# Side-chain swaps in a minibinder for a bacterial YhcH/YjgK/YiaL family protein

The binder covered a patch of this bacterial YhcH/YjgK/YiaL family protein where a helix runs through a loop into neighbouring strands. Leucines, a tyrosine and a histidine lay within the patch, with charged side chains around them.

Target sequence: MIFGNLNALGDTLPWLPAPLKRAVEHLAKTDLAALPAEKYALDGDDIFVMVSDTTTKPFAETRPEIHRNYIDIQVLVHGRERIGVAVDTGRNTVSEDTLAEKDLLFYTAAEGETMLEMTPGSFAVLFPSEAHRPGVAVEGPEPIRKIIVKVRAALCR

Starting binder, 65 residues: SEEIKEQLQRLRFNLSFVKIHLRELRQAGDDSPAVRAKIASLAAEKKAVQDAIRYYEALYARENQ

Predicted structure:
């Protein structure tokens, strides 16, 4: 995973593969609060965006998930969120498998999970080799705006 | 009217992204057929987005007369 802040990128951009660099640079230059809460394409099916206004949940009400075909760039615009991240060992118990239909599988839990503290401007790049648990409440459920850019993983190989 | 403003914000976001991508590919100097086809496709998308922006800007102007 890559964890950073759009307001303090430092030297991060040169280390990113071109599709990820393009997306992060674009996000850093955009008034993300002004975007409509929608799903829309940026480059066909290769790169698309989901702008979401939602509410965080207690840890016990969340599940770790994986994607195989897409890399997530998750950005927190407003509020507070924790995102769990773990290496996907393949040994976790599957709760729900919709990889073929939705590029999405849930585990009941993930071994070796590390919690990322997301604040406004925080971003996390989450690879198919990782499980992540989004939407975890910091002190209790609260409203957040988050943006997820999906980048087809094959573009970065 | 609010719907028009939202569409314009989305379209301007998309336009900025396609412009960055085109600049990147043109500066890379890769003259392969696949990259030339991608540049052509992105150029067509840029034009379509620019046309859509002009359309919604005209609608917005009429609503505010």
């Amino acid at each position: 995973m890559i964890f950073g802040n759009l307001n303090a990128l430092g030297d991060t951009l040169p280390w990113l593969p071109a599709p990820l660099k393009r997306a992060v640079e674009h996000l850093a230059k955009t008034d993300l609060a002004a975007l409509p809460a929608e799903k829309y394409a940026l480059d066909g099916d290769d790169i698309f965006v989901m702008v979401s206004d939602t509410t965080t949940k207690p840890f016990a009400e969340t599940r770790p998930e994986i994607h195989r075909n897409y890399i997530d760039i998750q950005v927190l615009v407003h509020g507070r969120e924790r995102i769990g991240v773990a290496v996907d060992t393949g040994r976790n118990t599957v709760s729900e498998d919709t990889l073929a239909e939705k590029d999405l599988l849930f585990y009941t839990a993930a071994e070796g999970e590390t919690m990322l503290e997301m604040t406004p401007g925080s971003f996390a790049v989450l690879f198919p080799s990782e499980a992540h648990r989004p939407g975890v409440a910091v002190e209790g459920p609260e409203p957040i705006r988050k943006i997820i850019v999906k980048v087809r993983a094959a573009l970065c190989r | 009217s609010e719907e028009i403003k939202e569409q314009l914000q989305r379209l301007r976001f998309n336009l900025s992204f396609v412009k960055i991508h085109l600049r990147e590919l043109r500066q890379a100097g890769d003259d392969s057929p696949a990259v030339r086809a991608k540049i052509a496709s992105l150029a067509a998308e840029k034009k379509a987005v620019q046309d859509a922006i002009r359309y919604y800007e005209a609608l917005y102007a009429r609503e505010n007369q």

The binder's first helix made most of the contacts. Each step compared a variant with the parent, the best design up to that point. All structures and binding effects described here were computed, and none was measured.

## Step 1: Position 16

Binder Ser16 hydrogen-bonded to target His26. Tyrosine in place of Ser16 was predicted to be detrimental to binding relative to the parent, which was kept. The variant could not be placed reliably, perhaps because the large ring did not fit against His26.

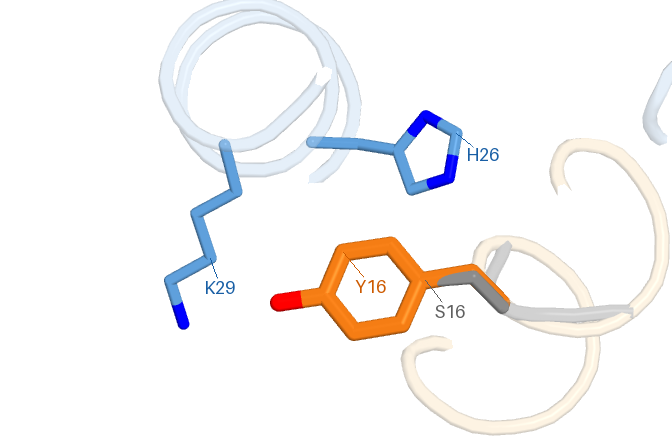
Tyrosine (orange) in place of Ser16 (gray), overlaid on the parent's pose beside target His26 and Lys29 (blue). The close-ups each come from a single predicted structure, whose polar contacts are dashed; some don't hold up in repeat predictions, and the text doesn't count them.

## Step 2: Positions 6, 10 and 16

This step put alanine in place of Glu6, histidine in place of Arg10 and glutamate in place of Ser16. Glu6 had rested on target Pro36, Arg10 had reached target Glu38 and Tyr40, and Ser16 had bonded to His26.

Together the swaps greatly worsened predicted binding and were dropped. No dependable pose emerged, and the loss could not be assigned to any one swap.

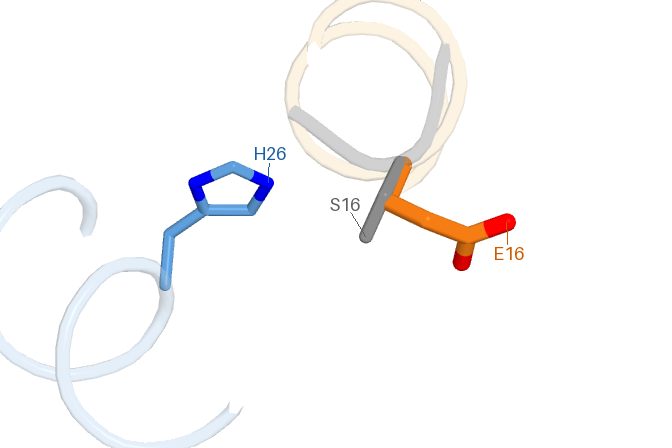
Glutamate in place of Ser16, overlaid on the parent's pose beside target His26.

## Step 3: Position 10

Binder Arg10 formed a salt bridge with target Glu38 and lay against Tyr40. For isoleucine in place of Arg10, binding was expected to fall steeply, so the parent stayed. The variant's placement was uncertain, but a short, uncharged side chain could not supply the salt bridge and probably reached Tyr40 poorly.

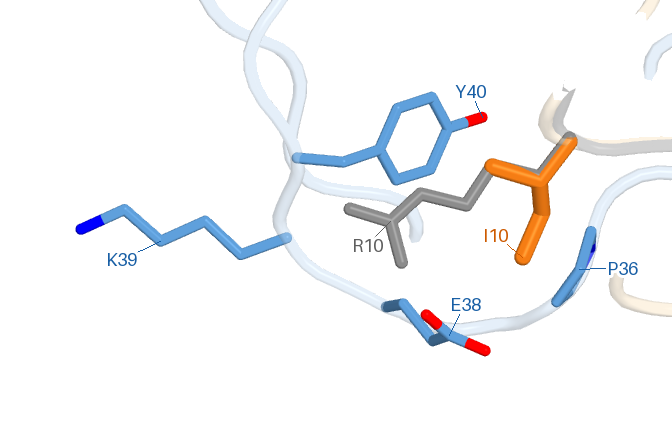
Isoleucine in place of Arg10, overlaid on the parent's pose near target Pro36, Glu38 and Tyr40.

## Step 4: Positions 17, 20 and 21

The variant had glutamine in place of Phe17, glutamine in place of Ile20 and asparagine in place of His21. Phe17 had nestled among target Arg22, His26, Leu42 and Ile47, while Ile20 touched His26 and His21 hydrogen-bonded to Arg22.

Predicted affinity declined sharply from the parent, and the swaps were discarded. No clear pose resulted, plausibly because the polar amides together removed too much nonpolar packing surface.

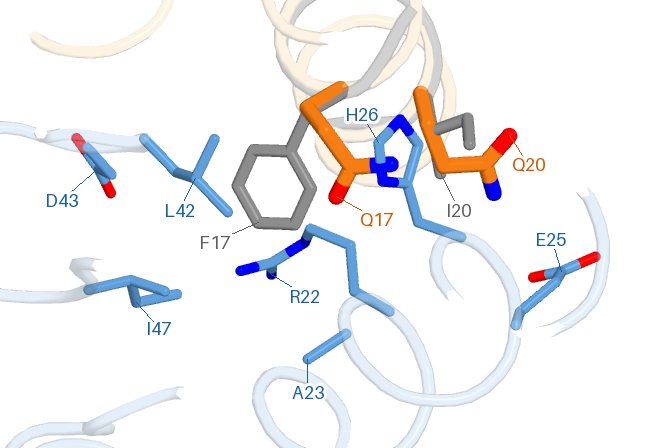
Glutamines in place of Phe17 and Ile20, overlaid on the parent's pose near target Arg22, His26, Leu42 and Ile47.

## Step 5: Position 17

Isoleucine in place of Phe17 changed only the residue packed among target Arg22, His26, Leu42 and Ile47. The modelled interaction lost much of its strength, and the parent stood. With no trustworthy pose, the likely lesson was that hydrophobicity alone did not suffice: a flat ring can lie against arginine and histidine in a way a branched chain cannot.

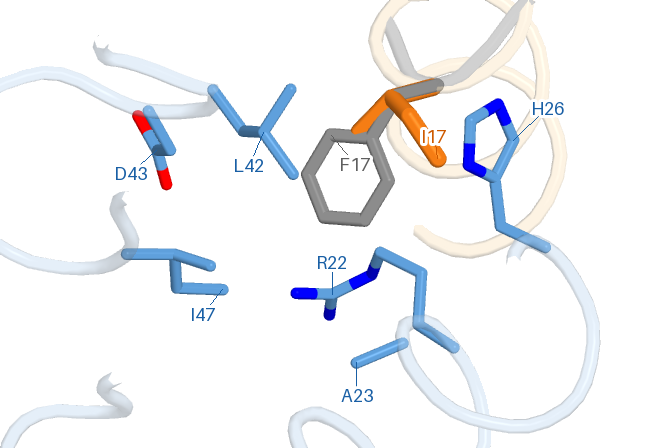
Isoleucine in place of Phe17, overlaid on the parent's pose near target Arg22, His26, Leu42 and Ile47.

## Step 6: Position 14

Binder Asn14 only grazed the target strand at Tyr40, Ala41 and Leu42. Isoleucine in place of Asn14 was a predicted upgrade to binding, and the variant became the parent.

Ile14 merely brushed Ala41 and Leu42, so direct contacts did little to explain the gain. Isoleucine may have suited the helix better than asparagine. Elsewhere, binder Glu45 no longer sat near the like charge of target Asp43.

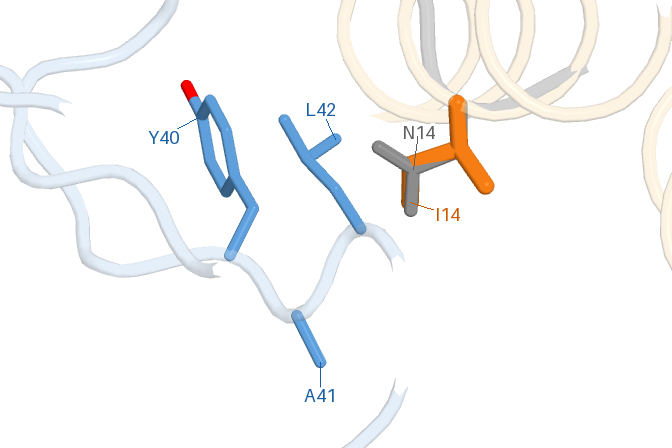
Isoleucine in place of Asn14, beside target Tyr40, Ala41 and Leu42.

## Step 7: Positions 7, 10 and 20

The swaps were arginine in place of Gln7, methionine in place of Arg10 and valine in place of Ile20. In this parent, Gln7 skimmed target Glu38, Arg10 leaned on target Tyr40, and Ile20 met target His26.

The set was predicted to be highly detrimental to binding and was not kept. It gave no settled pose. Losing Arg10 was a plausible cause given step 3, though the other swaps may have contributed.

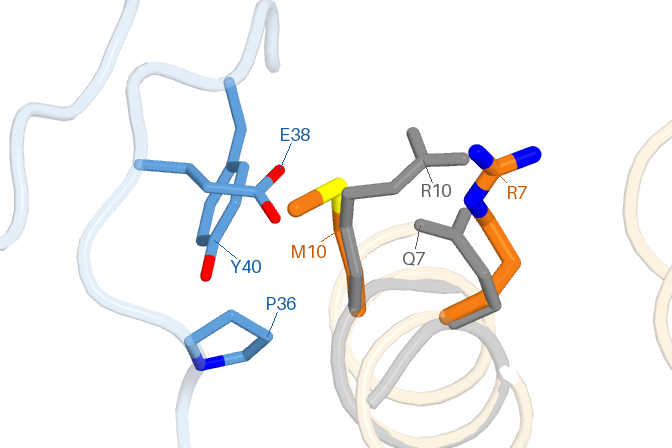
Methionine in place of Arg10 and arginine in place of Gln7, overlaid on the parent's pose near target Pro36, Glu38 and Tyr40.

## Step 8: Position 17

Tyrosine in place of Phe17 added a hydroxyl to the ring lying among target Arg22, His26, Leu42 and Ile47. The swap improved predicted binding and was carried forward.

Tyr17 kept that packing and added a hydrogen bond to Arg22 and a backbone hydrogen bond with His26. The site's partly polar lining apparently suited a ring with a polar tip.

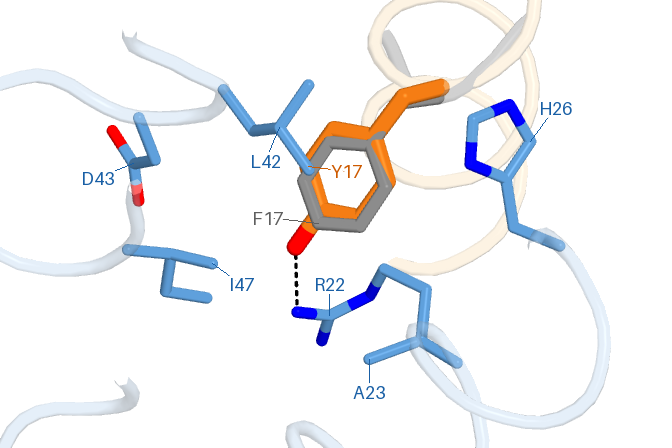
Tyrosine in place of Phe17, among target Arg22, His26, Leu42 and Ile47.

## Step 9: Positions 14 and 16

Binder Ile14 lightly touched target Tyr40, Ala41 and Leu42, and Ser16 hydrogen-bonded to target His26. For arginine in place of Ile14 with threonine in place of Ser16, binding was expected to fall a long way. The parent was retained, and no reliable structure was available to explain the loss.

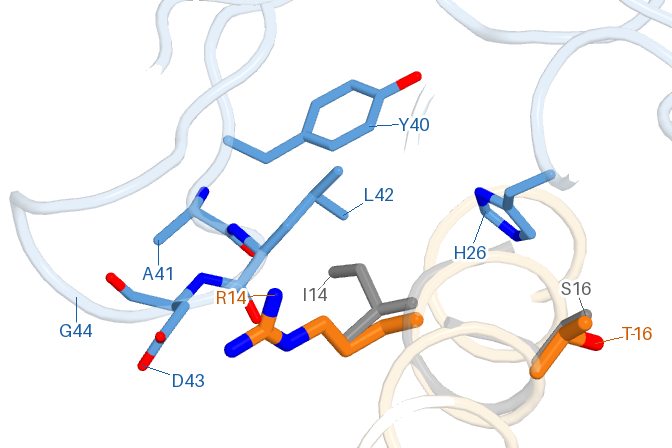
Arginine in place of Ile14 and threonine in place of Ser16, overlaid on the parent's pose near target His26, Tyr40 and Leu42.

## Step 10: Positions 16 and 43

Threonine in place of Ser16 came with glutamate in place of Ala43. Ser16 had bonded to target His26, whereas Ala43, on the binder's second helix, had no lasting target contact.

Computed affinity dropped far below the parent's, and neither swap was kept. The pose was unresolved, and this step could not separate their effects.

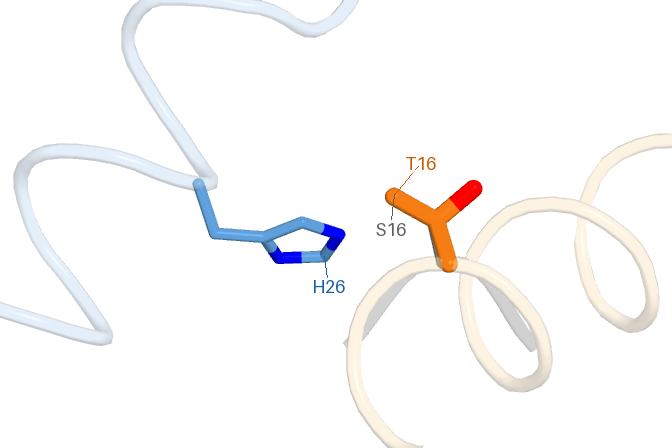
Threonine in place of Ser16, overlaid on the parent's pose beside target His26.

## Step 11: Position 16

Threonine in place of Ser16, made alone, added a methyl group to the hydrogen-bond partner of target His26. The modelled interaction was much weaker than that of the parent, which stayed.

This swap was therefore enough to account for the losses in steps 9 and 10. No firm pose showed why, though threonine's branching may have disturbed the helix or its fit in this particular parent.

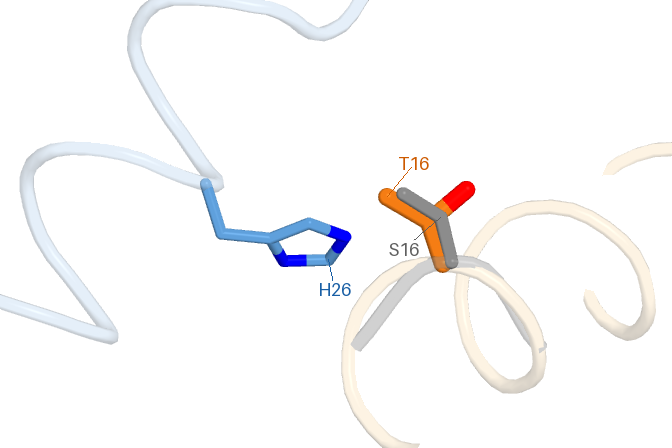
Target His26 beside threonine in place of Ser16, overlaid on the parent's pose.

## Step 12: Positions 10 and 20

This variant had tyrosine in place of Arg10 and leucine in place of Ile20. Arg10 had paired with target Glu38 and touched Pro36 and Tyr40, while Ile20 lay on target Arg22 and His26. The pair was a large predicted downgrade and was set aside.

The binder adopted a different pose, with Tyr10 against target Phe127, Pro128, Ser129 and Arg157, hydrogen-bonding to the last, and Leu20 on target Trp15. The move suggested that the original site no longer held the binder well.

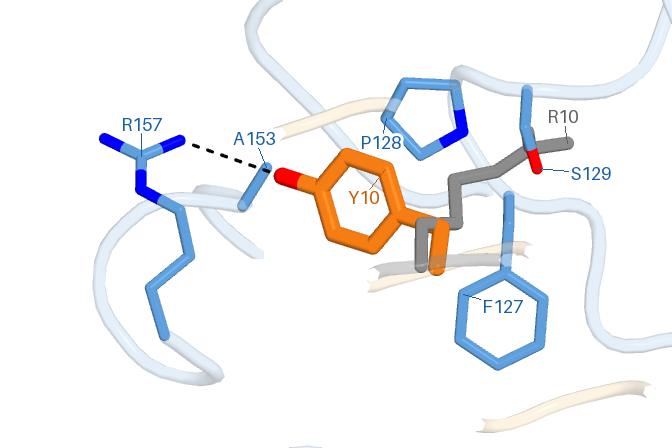
Tyrosine in place of Arg10, with the parent overlaid on the variant's pose near target Phe127, Pro128, Ser129 and Arg157.

## Step 13: Position 14

Binder Ile14 made only glancing contact with target Tyr40, Ala41 and Leu42. Arginine in place of Ile14, alone, was predicted to be strongly detrimental, and the parent remained. The variant had no convincing pose, and such faint original contacts did not explain the loss. Each half of step 9 was thus unfavorable by itself in this parent.

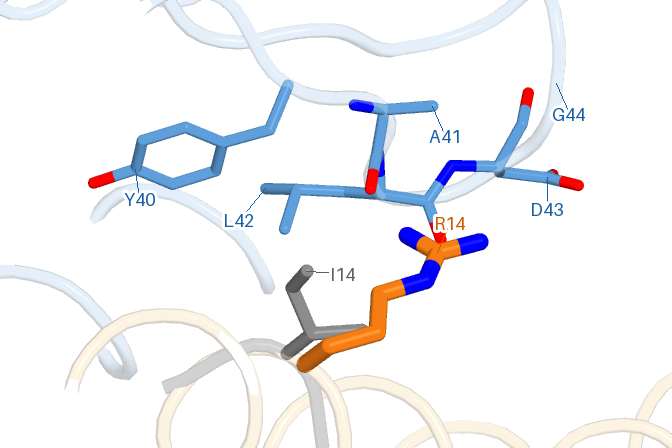
Arginine in place of Ile14, overlaid on the parent's pose near target Tyr40, Ala41, Leu42 and Asp43.

## Step 14: Positions 6, 9 and 49

The binder received lysine in place of Glu6, alanine in place of Gln9 and leucine in place of Val49. Glu6 had touched target Pro36 and Gln9 target Ala34, while binder Val49 had no consistent target contact. The combination improved predicted binding and became the parent.

Lys6 and Ala9 both rested on Pro36, and Leu49 stayed off the interface. Binder Arg10 lost contact with Pro36, Ile20 left target Arg22, and binder Arg23 approached the like charge of target Lys29. Lysine may have suited the neighbourhood of acidic target Glu38, but no swap was isolated and the contacts gave no clear explanation.

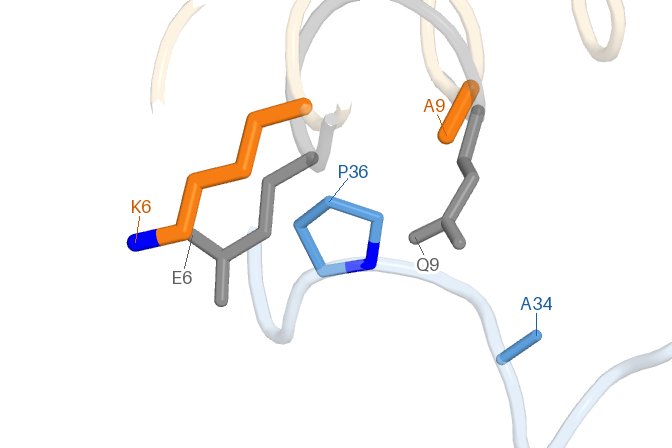
Alanine in place of Gln9 and lysine in place of Glu6, beside target Ala34 and Pro36.

## Step 15: Positions 14 and 16

Arginine in place of Ile14 and threonine in place of Ser16 were applied to this parent, where Ile14 grazed target Ala41 and Leu42 and Ser16 only just reached target His26. Binding was expected to rise, and both swaps were carried forward.

Arg14 hydrogen-bonded to the Leu42 backbone, and Thr16 packed against His26. Binder Ala9 shifted from target Pro36 to Ala34, and Arg10 and Ile20 regained the contacts lost in step 14. Binder Phe13 left Leu42, and Tyr17 lost its backbone bond with His26.

The same pair had fared far worse in step 9, so its effect depended on the swaps from step 14. Those may have seated the helix differently, leaving no Ser16 hydrogen bond to lose and letting arginine reach the strand.

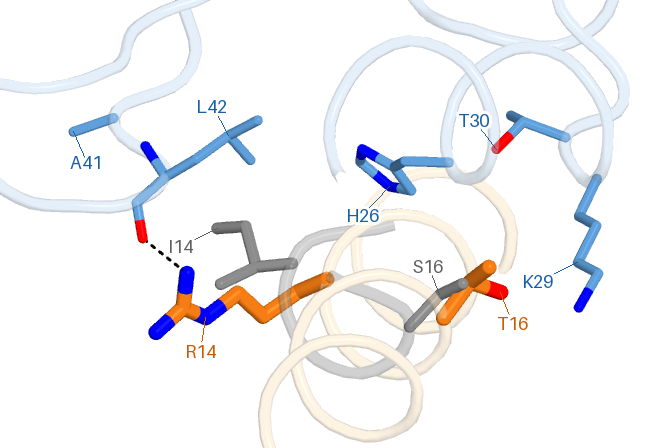
Arginine in place of Ile14 and threonine in place of Ser16, near target His26, Ala41 and Leu42.

## Step 16: Position 10

Binder Arg10 lay against target Pro36 and Tyr40 and formed a salt bridge with Glu38. With lysine in place of Arg10, predicted affinity showed no real departure from the parent, which was kept. Lys10 made the same contacts, suggesting that a long, positive side chain mattered more than arginine itself.

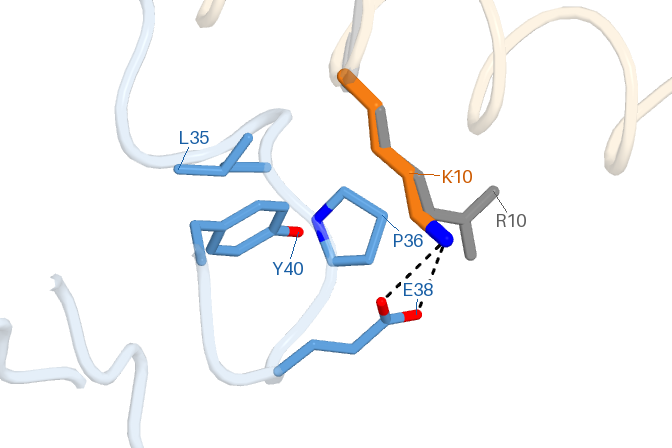
Lysine in place of Arg10, beside target Pro36, Glu38 and Tyr40.

## What the target wants from a binder

The best design came from step 15 and was predicted to bind far better than the start, with a confidently modelled interface. It carried Lys6, Ala9, Arg14, Thr16, Tyr17 and Leu49.

Final sequence: SEEIKKQLARLRFRLTYVKIHLRELRQAGDDSPAVRAKIASLAAEKKALQDAIRYYEALYARENQ

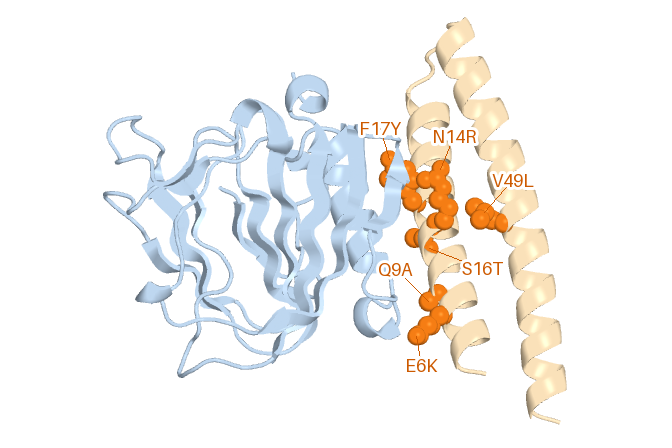
The whole final complex, with the target pale blue, the binder pale orange and side chains that differ from the start as orange spheres.

The predictions favored arginine or lysine at binder position 10, beside target Glu38 and Tyr40, and an aromatic ring at 17, preferably tyrosine, against target Arg22, His26 and Leu42. Between them, binder Phe13 packed against target His26, Thr30, Leu35, Tyr40 and Val49. Binder Arg23, Glu24 and Lys38 formed salt bridges with target Glu25, Arg22 and Asp43, respectively. These residues and Phe13 were never swapped, and Ile20, lying on the target helix, changed only alongside others, so their importance was inferred from structure.

The predictions disfavored losing the positive side chain at 10, losing the ring at 17 and placing a bulky ring at 16. They favored Arg14 with Thr16 only once Lys6, Ala9 and Leu49 were present, so that pair was best treated as part of a set when moving between designs.